# Side-chain swaps in a minibinder against a putative DNA repair methyltransferase

The binder covers a surface of short helices and loops, rich in tyrosine, phenylalanine and arginine, on a putative methylated-DNA-[protein]-cysteine S-methyltransferase from the Terrabacteria group. It is a 67-residue minibinder that meets this surface mainly through its second and fourth helices and its C-terminal loop.

Target sequence: MTQSGSTSAPSTSLYQRFYEVVRRIPPGRVATYGQVARVAGYPGYARQVGYALFRLQGQNTDIPWQRVINAQGRISYSPFRLGYDDLQKALLQAEGIHFDAEGQVDLQQFGWDPGEA

Starting binder sequence: MSAEHREHLSRLSPEQREELKNDHRDIYAANGGNPETFTEATFERRAESLSPRELFFLVDLIINGFQ

All structures and effects on binding described here come from computation, and none has been measured. Each round applies one or two swaps to the baseline, which is the best design so far. Swaps always refer to binder residues.

Round 1. L20F enlarges a helix 2 leucine that only grazes target Y51. The sequence containing L20F is predicted to bind much more loosely, and the starting design remains the baseline. The new ring rests against Y51 and binder E19 gains a salt bridge to target R47, but binder I62 and F66 lose their packing against target R47 and A46, respectively. The added bulk may shift how the binder sits.

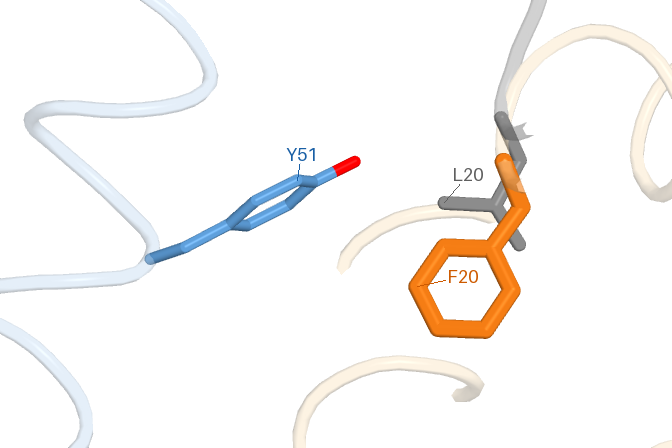
L20F beside target Y51, with the old side chain in gray, the new one in orange and the target residue in blue. Only one of the repeated predictions is pictured each time, with dashes for its possible hydrogen bonds; the text counts only contacts that most of the models share.

Round 2. F66L replaces a C-terminal loop phenylalanine that lies against target Y33, A46, R47 and G50. From what the model says, F66L likely enhances binding, and it enters the baseline. Leucine keeps the Y33 and A46 contacts and forms backbone hydrogen bonds to target N70 and S76. Binder E19 also pairs with target R47, and binder L61 reaches target G50. The gain may come from the loop settling where its backbone can bond to the target.

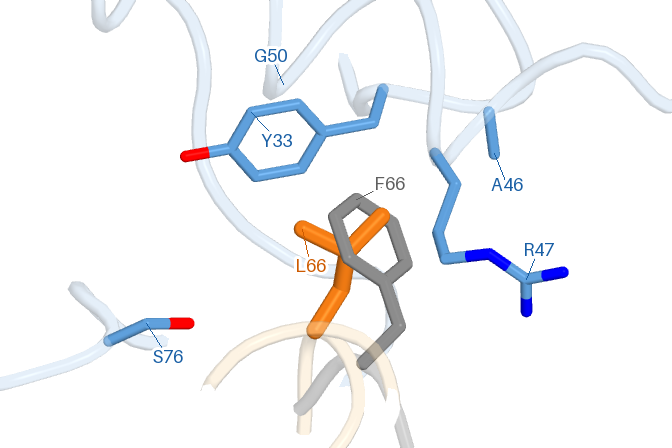
F66L with target Y33, A46, R47, G50 and S76.

Round 3. A30L extends a helix 2 alanine that sits against target L14 and Y42. The A30L variant shows far poorer predicted binding and is dropped. Leucine retains both contacts, adds target Y45 and has a backbone hydrogen bond to target R17, while binder D23 stops packing against target Q48. The branched side chain may fit awkwardly and displace the helix, although these contacts hardly account for so large a loss.

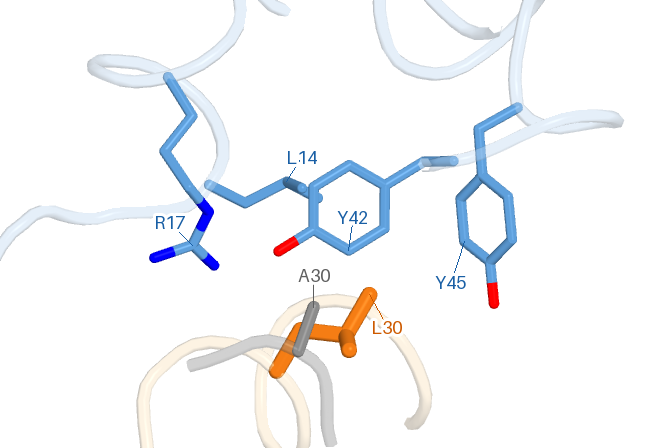
A30L with target L14, R17, Y42 and Y45.

Round 4. D23A and R53T remove two charges. On helix 2, D23 forms a salt bridge with target R47 and both packs against and hydrogen-bonds to target Q48 and Y51. On helix 4, R53 lies against target F54 and L82 and bonds to the backbone of target F80. The sequence containing both swaps is predicted to bind far more loosely and is set aside. The model cannot place this binder reliably, so its contacts are unknown. Losing polar anchors on two helices is a plausible cause, but the share of each swap is unresolved.

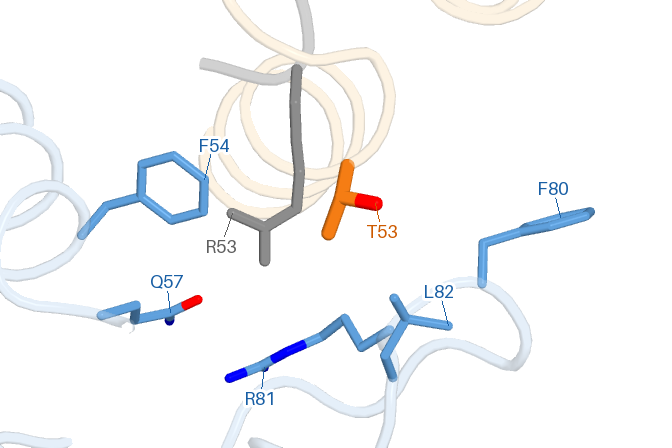
R53T with target F54, Q57, F80, R81 and L82.

Round 5. L58Q and L61V alter two helix 4 leucines that touch target Y51, with L61 also meeting target G50. According to the model, the pair likely enhances binding, and both join F66L in the baseline. Both new residues contact Y51, and V61 trades G50 for target R47. Binder F57 spreads onto target G50 and Y51, while binder E19 loses its salt bridge. Helix 4 may now sit more snugly, though neither swap can be credited alone.

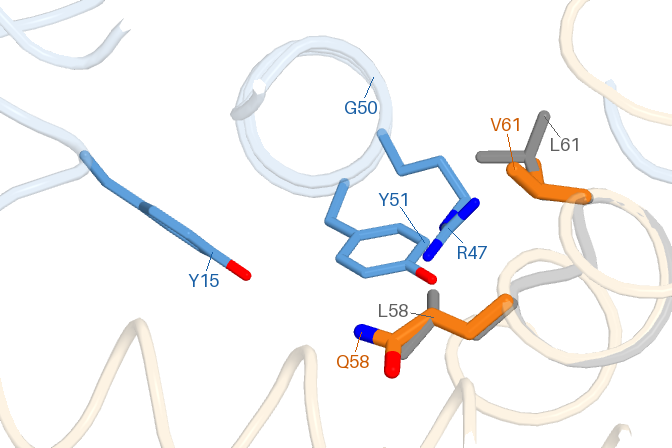
L58Q and L61V with target Y15, R47, G50 and Y51.

Round 6. E19D shortens a helix 2 glutamate that now makes only marginal contact with target R47. The E19D variant shows essentially unchanged predicted binding, and the baseline stands. Aspartate is just as peripheral to R47, so the swap appears to preserve the charge without making or breaking a firm interaction.

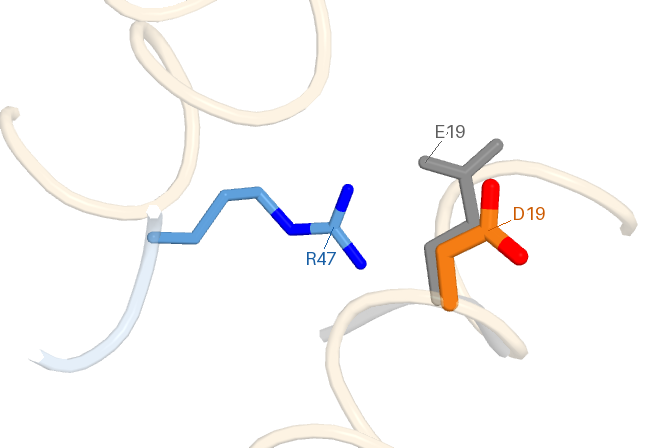
E19D beside target R47.

Round 7. Q67D places an acidic side chain at the binder's last position, where glutamine brushes target N70, Q72, I75, S76 and Y77. The sequence containing Q67D is expected to bind about as tightly as the baseline and is not kept. Aspartate lightly touches N70, Q72 and S76, which suggests that neither side chain contributes much.

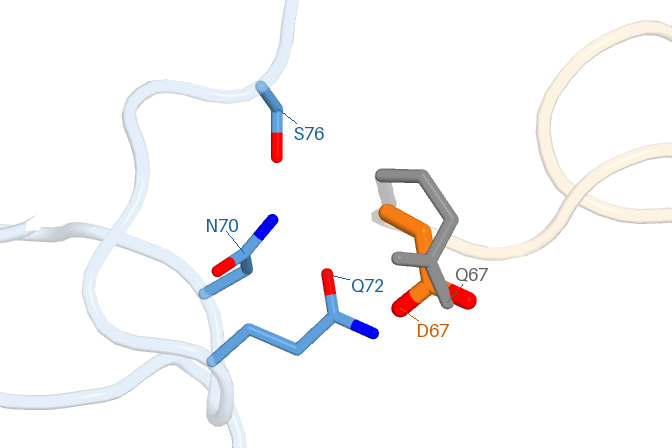
Q67D with target N70, Q72 and S76.

Round 8. E54F and Q58Y put two aromatic rings on helix 4. Binder E54 lies against target F54 and forms a salt bridge with target R55, while binder Q58 touches target Y51. The model indicates that the pair likely diminishes binding, so both are dropped. The new phenylalanine contacts target F54 and R55 but cannot form a salt bridge. The tyrosine keeps Y51 and hydrogen-bonds to R55, and binder D23 loses its backbone bond to target Q48. The missing charge pair may explain the decline, but added bulk at either position could also contribute.

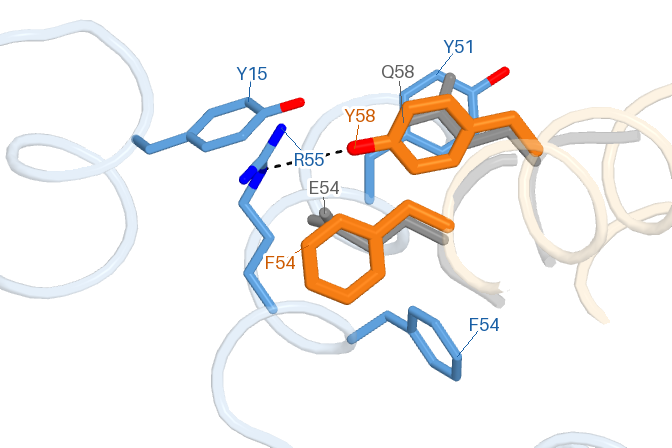
E54F and Q58Y with target Y15, Y51, F54 and R55.

Round 9. F57Y adds a hydroxyl to the helix 4 ring that covers target G50, Y51 and F54. The F57Y variant shows about the same computed binding, and phenylalanine stays. Tyrosine holds these contacts and also reaches target S78. The ring common to both residues probably supplies the useful packing.

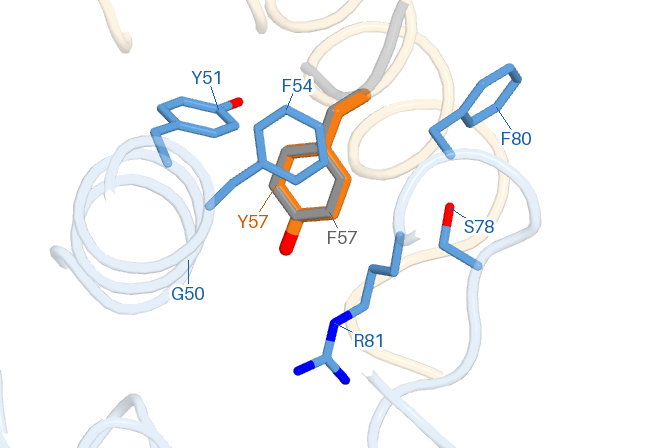
F57Y with target G50, Y51, F54, S78, F80 and R81.

Round 10. D60Y and I62T both fall on helix 4, where D60 hydrogen-bonds to target S78 and touches target F80, and I62 leans on target R47. The sequence containing both is predicted to bind with little change in tightness, and neither is retained. Y60 packs against target S78 and P79 without the hydrogen bond, T62 only skims target Y51, and binder Q67 gains a backbone bond to target S76. Gains and losses may offset each other.

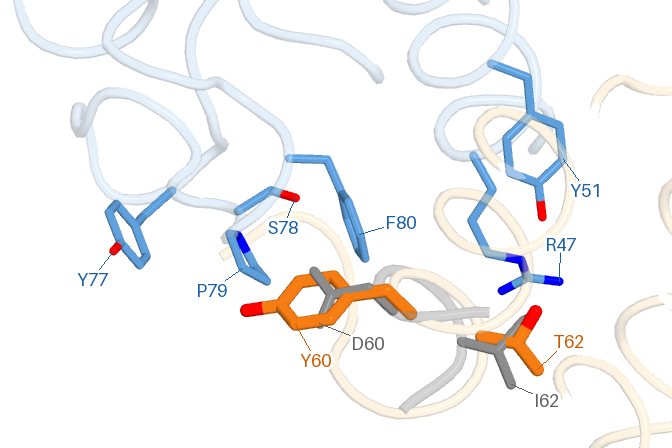
D60Y and I62T with target R47, Y51, Y77, S78, P79 and F80.

Round 11. F56G removes a helix 4 side chain that rests on target F80. From what the model says, F56G likely enhances binding, and it joins F66L, L58Q and L61V in the baseline. Glycine hardly meets F80, but binder H8 and F57 now pack against that ring, and F57 also reaches target S78. Binder D23 loses its backbone bond to target Q48. Glycine usually destabilizes a helix, so the benefit probably lies in the space it frees for other side chains to approach F80.

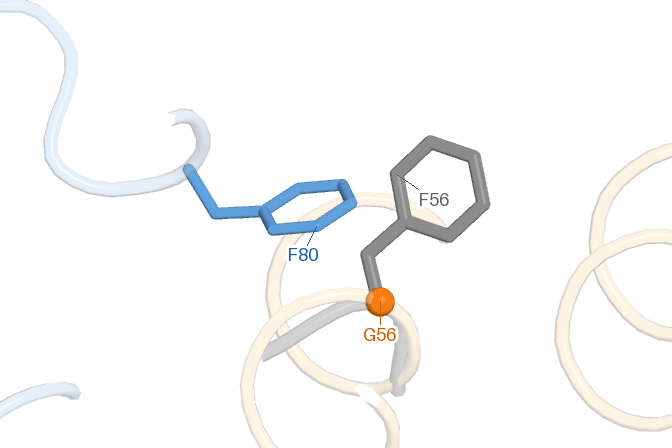
F56G beside target F80.

Round 12. E19Q neutralizes the glutamate at the fringe of target R47. The E19Q variant shows no real change in modelled binding, and the baseline keeps E19. Glutamine packs against R47, but the closer contact seems to add little, and the negative charge appears dispensable here.

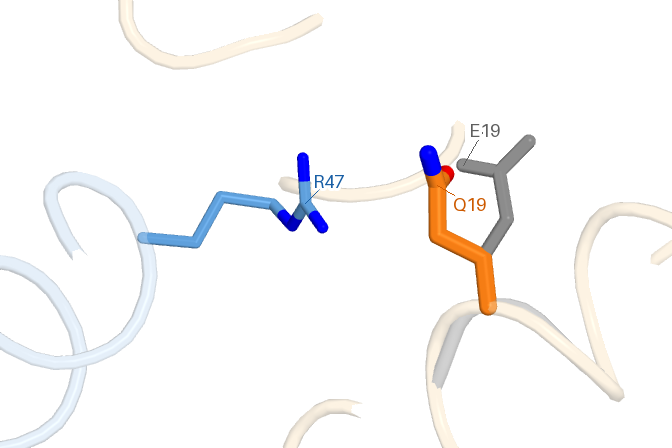
E19Q beside target R47.

Round 13. R11K exchanges one basic residue for another on helix 1, where arginine just reaches target F80. The sequence containing R11K is predicted to bind about as tightly as before and is not carried forward. Lysine makes no lasting contact with the target, so the arginine's glancing touch is probably worth little.

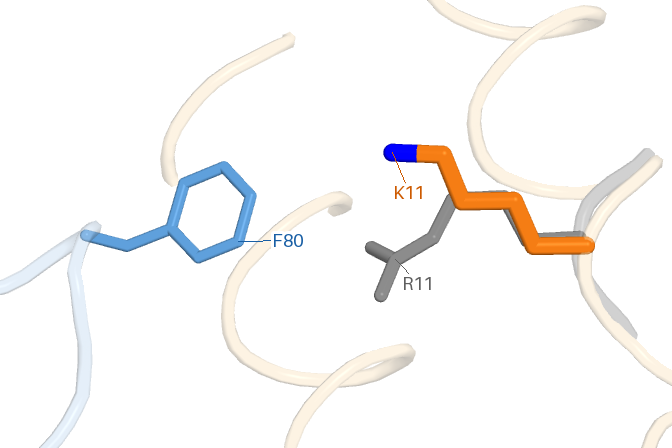
R11K beside target F80.

Round 14. L66N introduces a polar side chain in place of the loop leucine, which contacts target Y33 and A46 and has a backbone bond to target N70. In the model, L66N likely has no effect on binding, and leucine stays. Asparagine gives up the packing but hydrogen-bonds to N70 and, through the backbone, to target S76. Binder Q67 moves against target Y33 and loses a backbone pairing with target Y77. Binder E19 regains its salt bridge to target R47, and binder F57 reaches target R81. These new contacts may compensate for those lost.

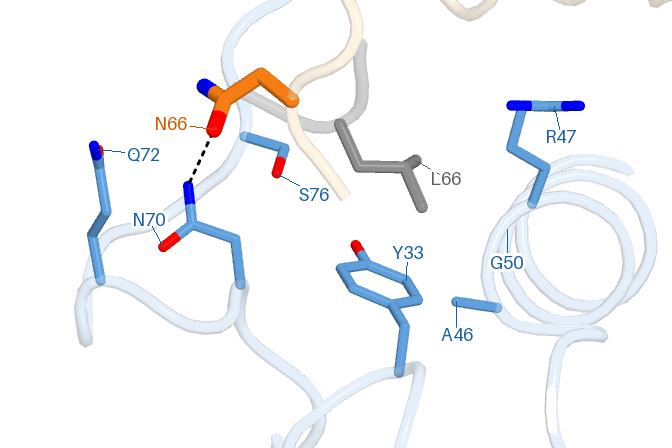
L66N with target Y33, A46, R47, G50, N70, Q72 and S76.

Round 15. D26L puts a hydrophobic side chain in place of the helix 2 aspartate lying against target Y45. The D26L variant shows roughly unchanged predicted binding and is not adopted. Leucine touches the same tyrosine and nothing more, which suggests that extra hydrophobic surface has little to gain here.

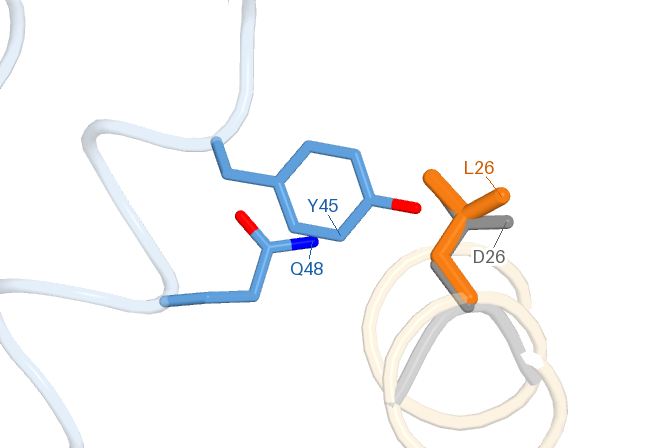
D26L with target Y45 and Q48.

Round 16. L66Y returns a ring to the loop, replacing the leucine that touches target Y33 and A46 and bonds to target N70. The sequence containing L66Y is expected to bind with much the same tightness, leaving the baseline as it is. Tyrosine packs against target Y33, S76 and R81, with a hydrogen bond to R81 and a backbone bond to S76. Binder Q67 takes up target Y33 and A46 but loses its pairing with target Y77, and binder E19 again bridges to target R47. Since tyrosine matches leucine, ring size alone is unlikely to explain round 2, although the baseline has changed since then. The hydroxyl may allow a placement unavailable to phenylalanine.

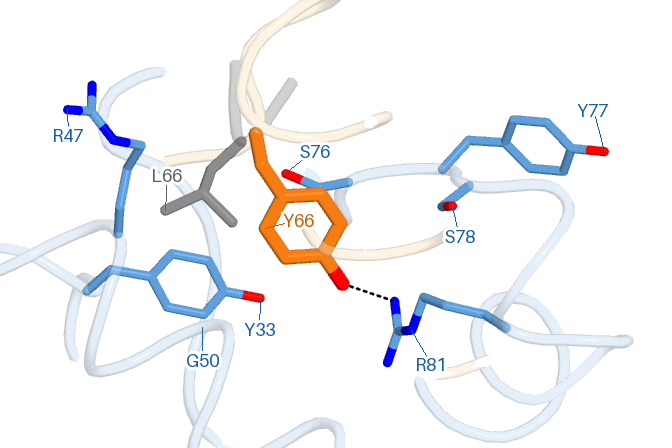
L66Y with target Y33, R47, G50, S76, Y77, S78 and R81.

Round 17. A30H enlarges the alanine that contacts target L14 and Y42 and has a backbone bond to target R17. By the model's account, A30H likely leaves binding unaffected, and alanine is kept. Histidine maintains the packing, lacks the R17 bond, and both touches and hydrogen-bonds to target Y45. The position therefore has room for more than alanine. A flat, polar ring may suit it better than branched leucine, though the two swaps are tested on different baselines.

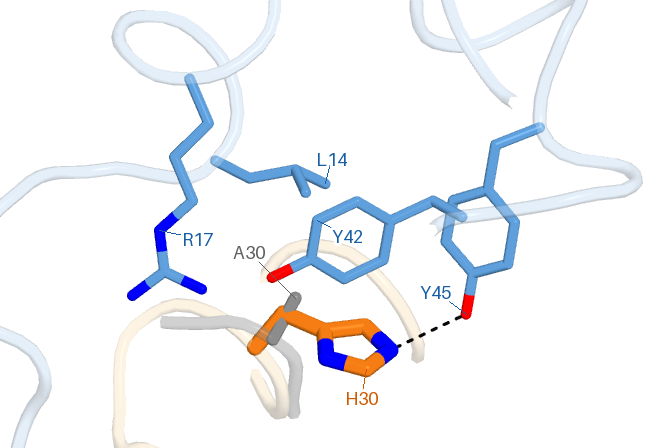
A30H with target L14, R17, Y42 and Y45.

Round 18. D26N removes the charge from the aspartate beside target Y45 while preserving its shape. The D26N variant shows about the same predicted binding, and aspartate remains. Asparagine keeps the Y45 contact. Together with D26L, this suggests that the contact depends little on charge or polarity.

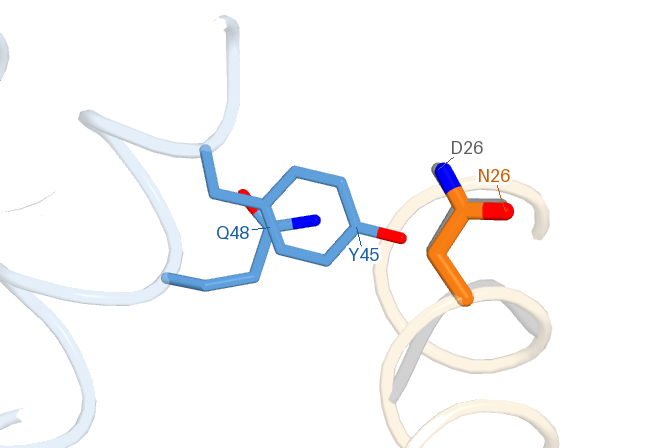
D26N with target Y45 and Q48.

The best design in the series carries F56G, L58Q, L61V and F66L. It is predicted to bind far better than the starting design, and its interface is modelled with confidence.

Final binder sequence: MSAEHREHLSRLSPEQREELKNDHRDIYAANGGNPETFTEATFERRAESLSPRELGFQVDVIINGLQ

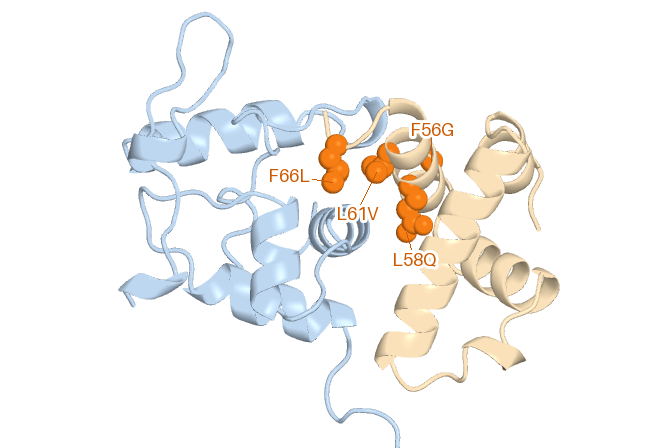
The final complex, with the target in pale blue, the binder in pale orange and the side chains that differ from the start as orange spheres.

The predictions favor a binder that surrounds target Y51 and F54 with close packing and pairs acids with the neighboring arginines. Binder D23 bridges to target R47, binder E54 bridges to target R55, and binder R53 bonds to the backbone of target F80. These charged residues appear worth keeping, although each is tested only within a double swap. On helix 2, I27, A30 and N31 cover the patch around target L14, with alanine or histidine acceptable at position 30.

On helix 4, the favored arrangement has phenylalanine or tyrosine at 57, glutamine at 58 together with valine at 61, and glycine at 56 to leave room around target F80. At binder position 66, leucine is preferred to phenylalanine, and asparagine and tyrosine do about as well as leucine through different contacts. Binder positions 11, 19, 26 and 67 tolerate the swaps tried. The predictions argue against phenylalanine at 20, leucine at 30, removing D23 and R53 together, and combining E54F with Q58Y. Several of these disfavored swaps add local contacts while contacts elsewhere are lost, so a side chain is best judged by its effect on the whole modelled interface.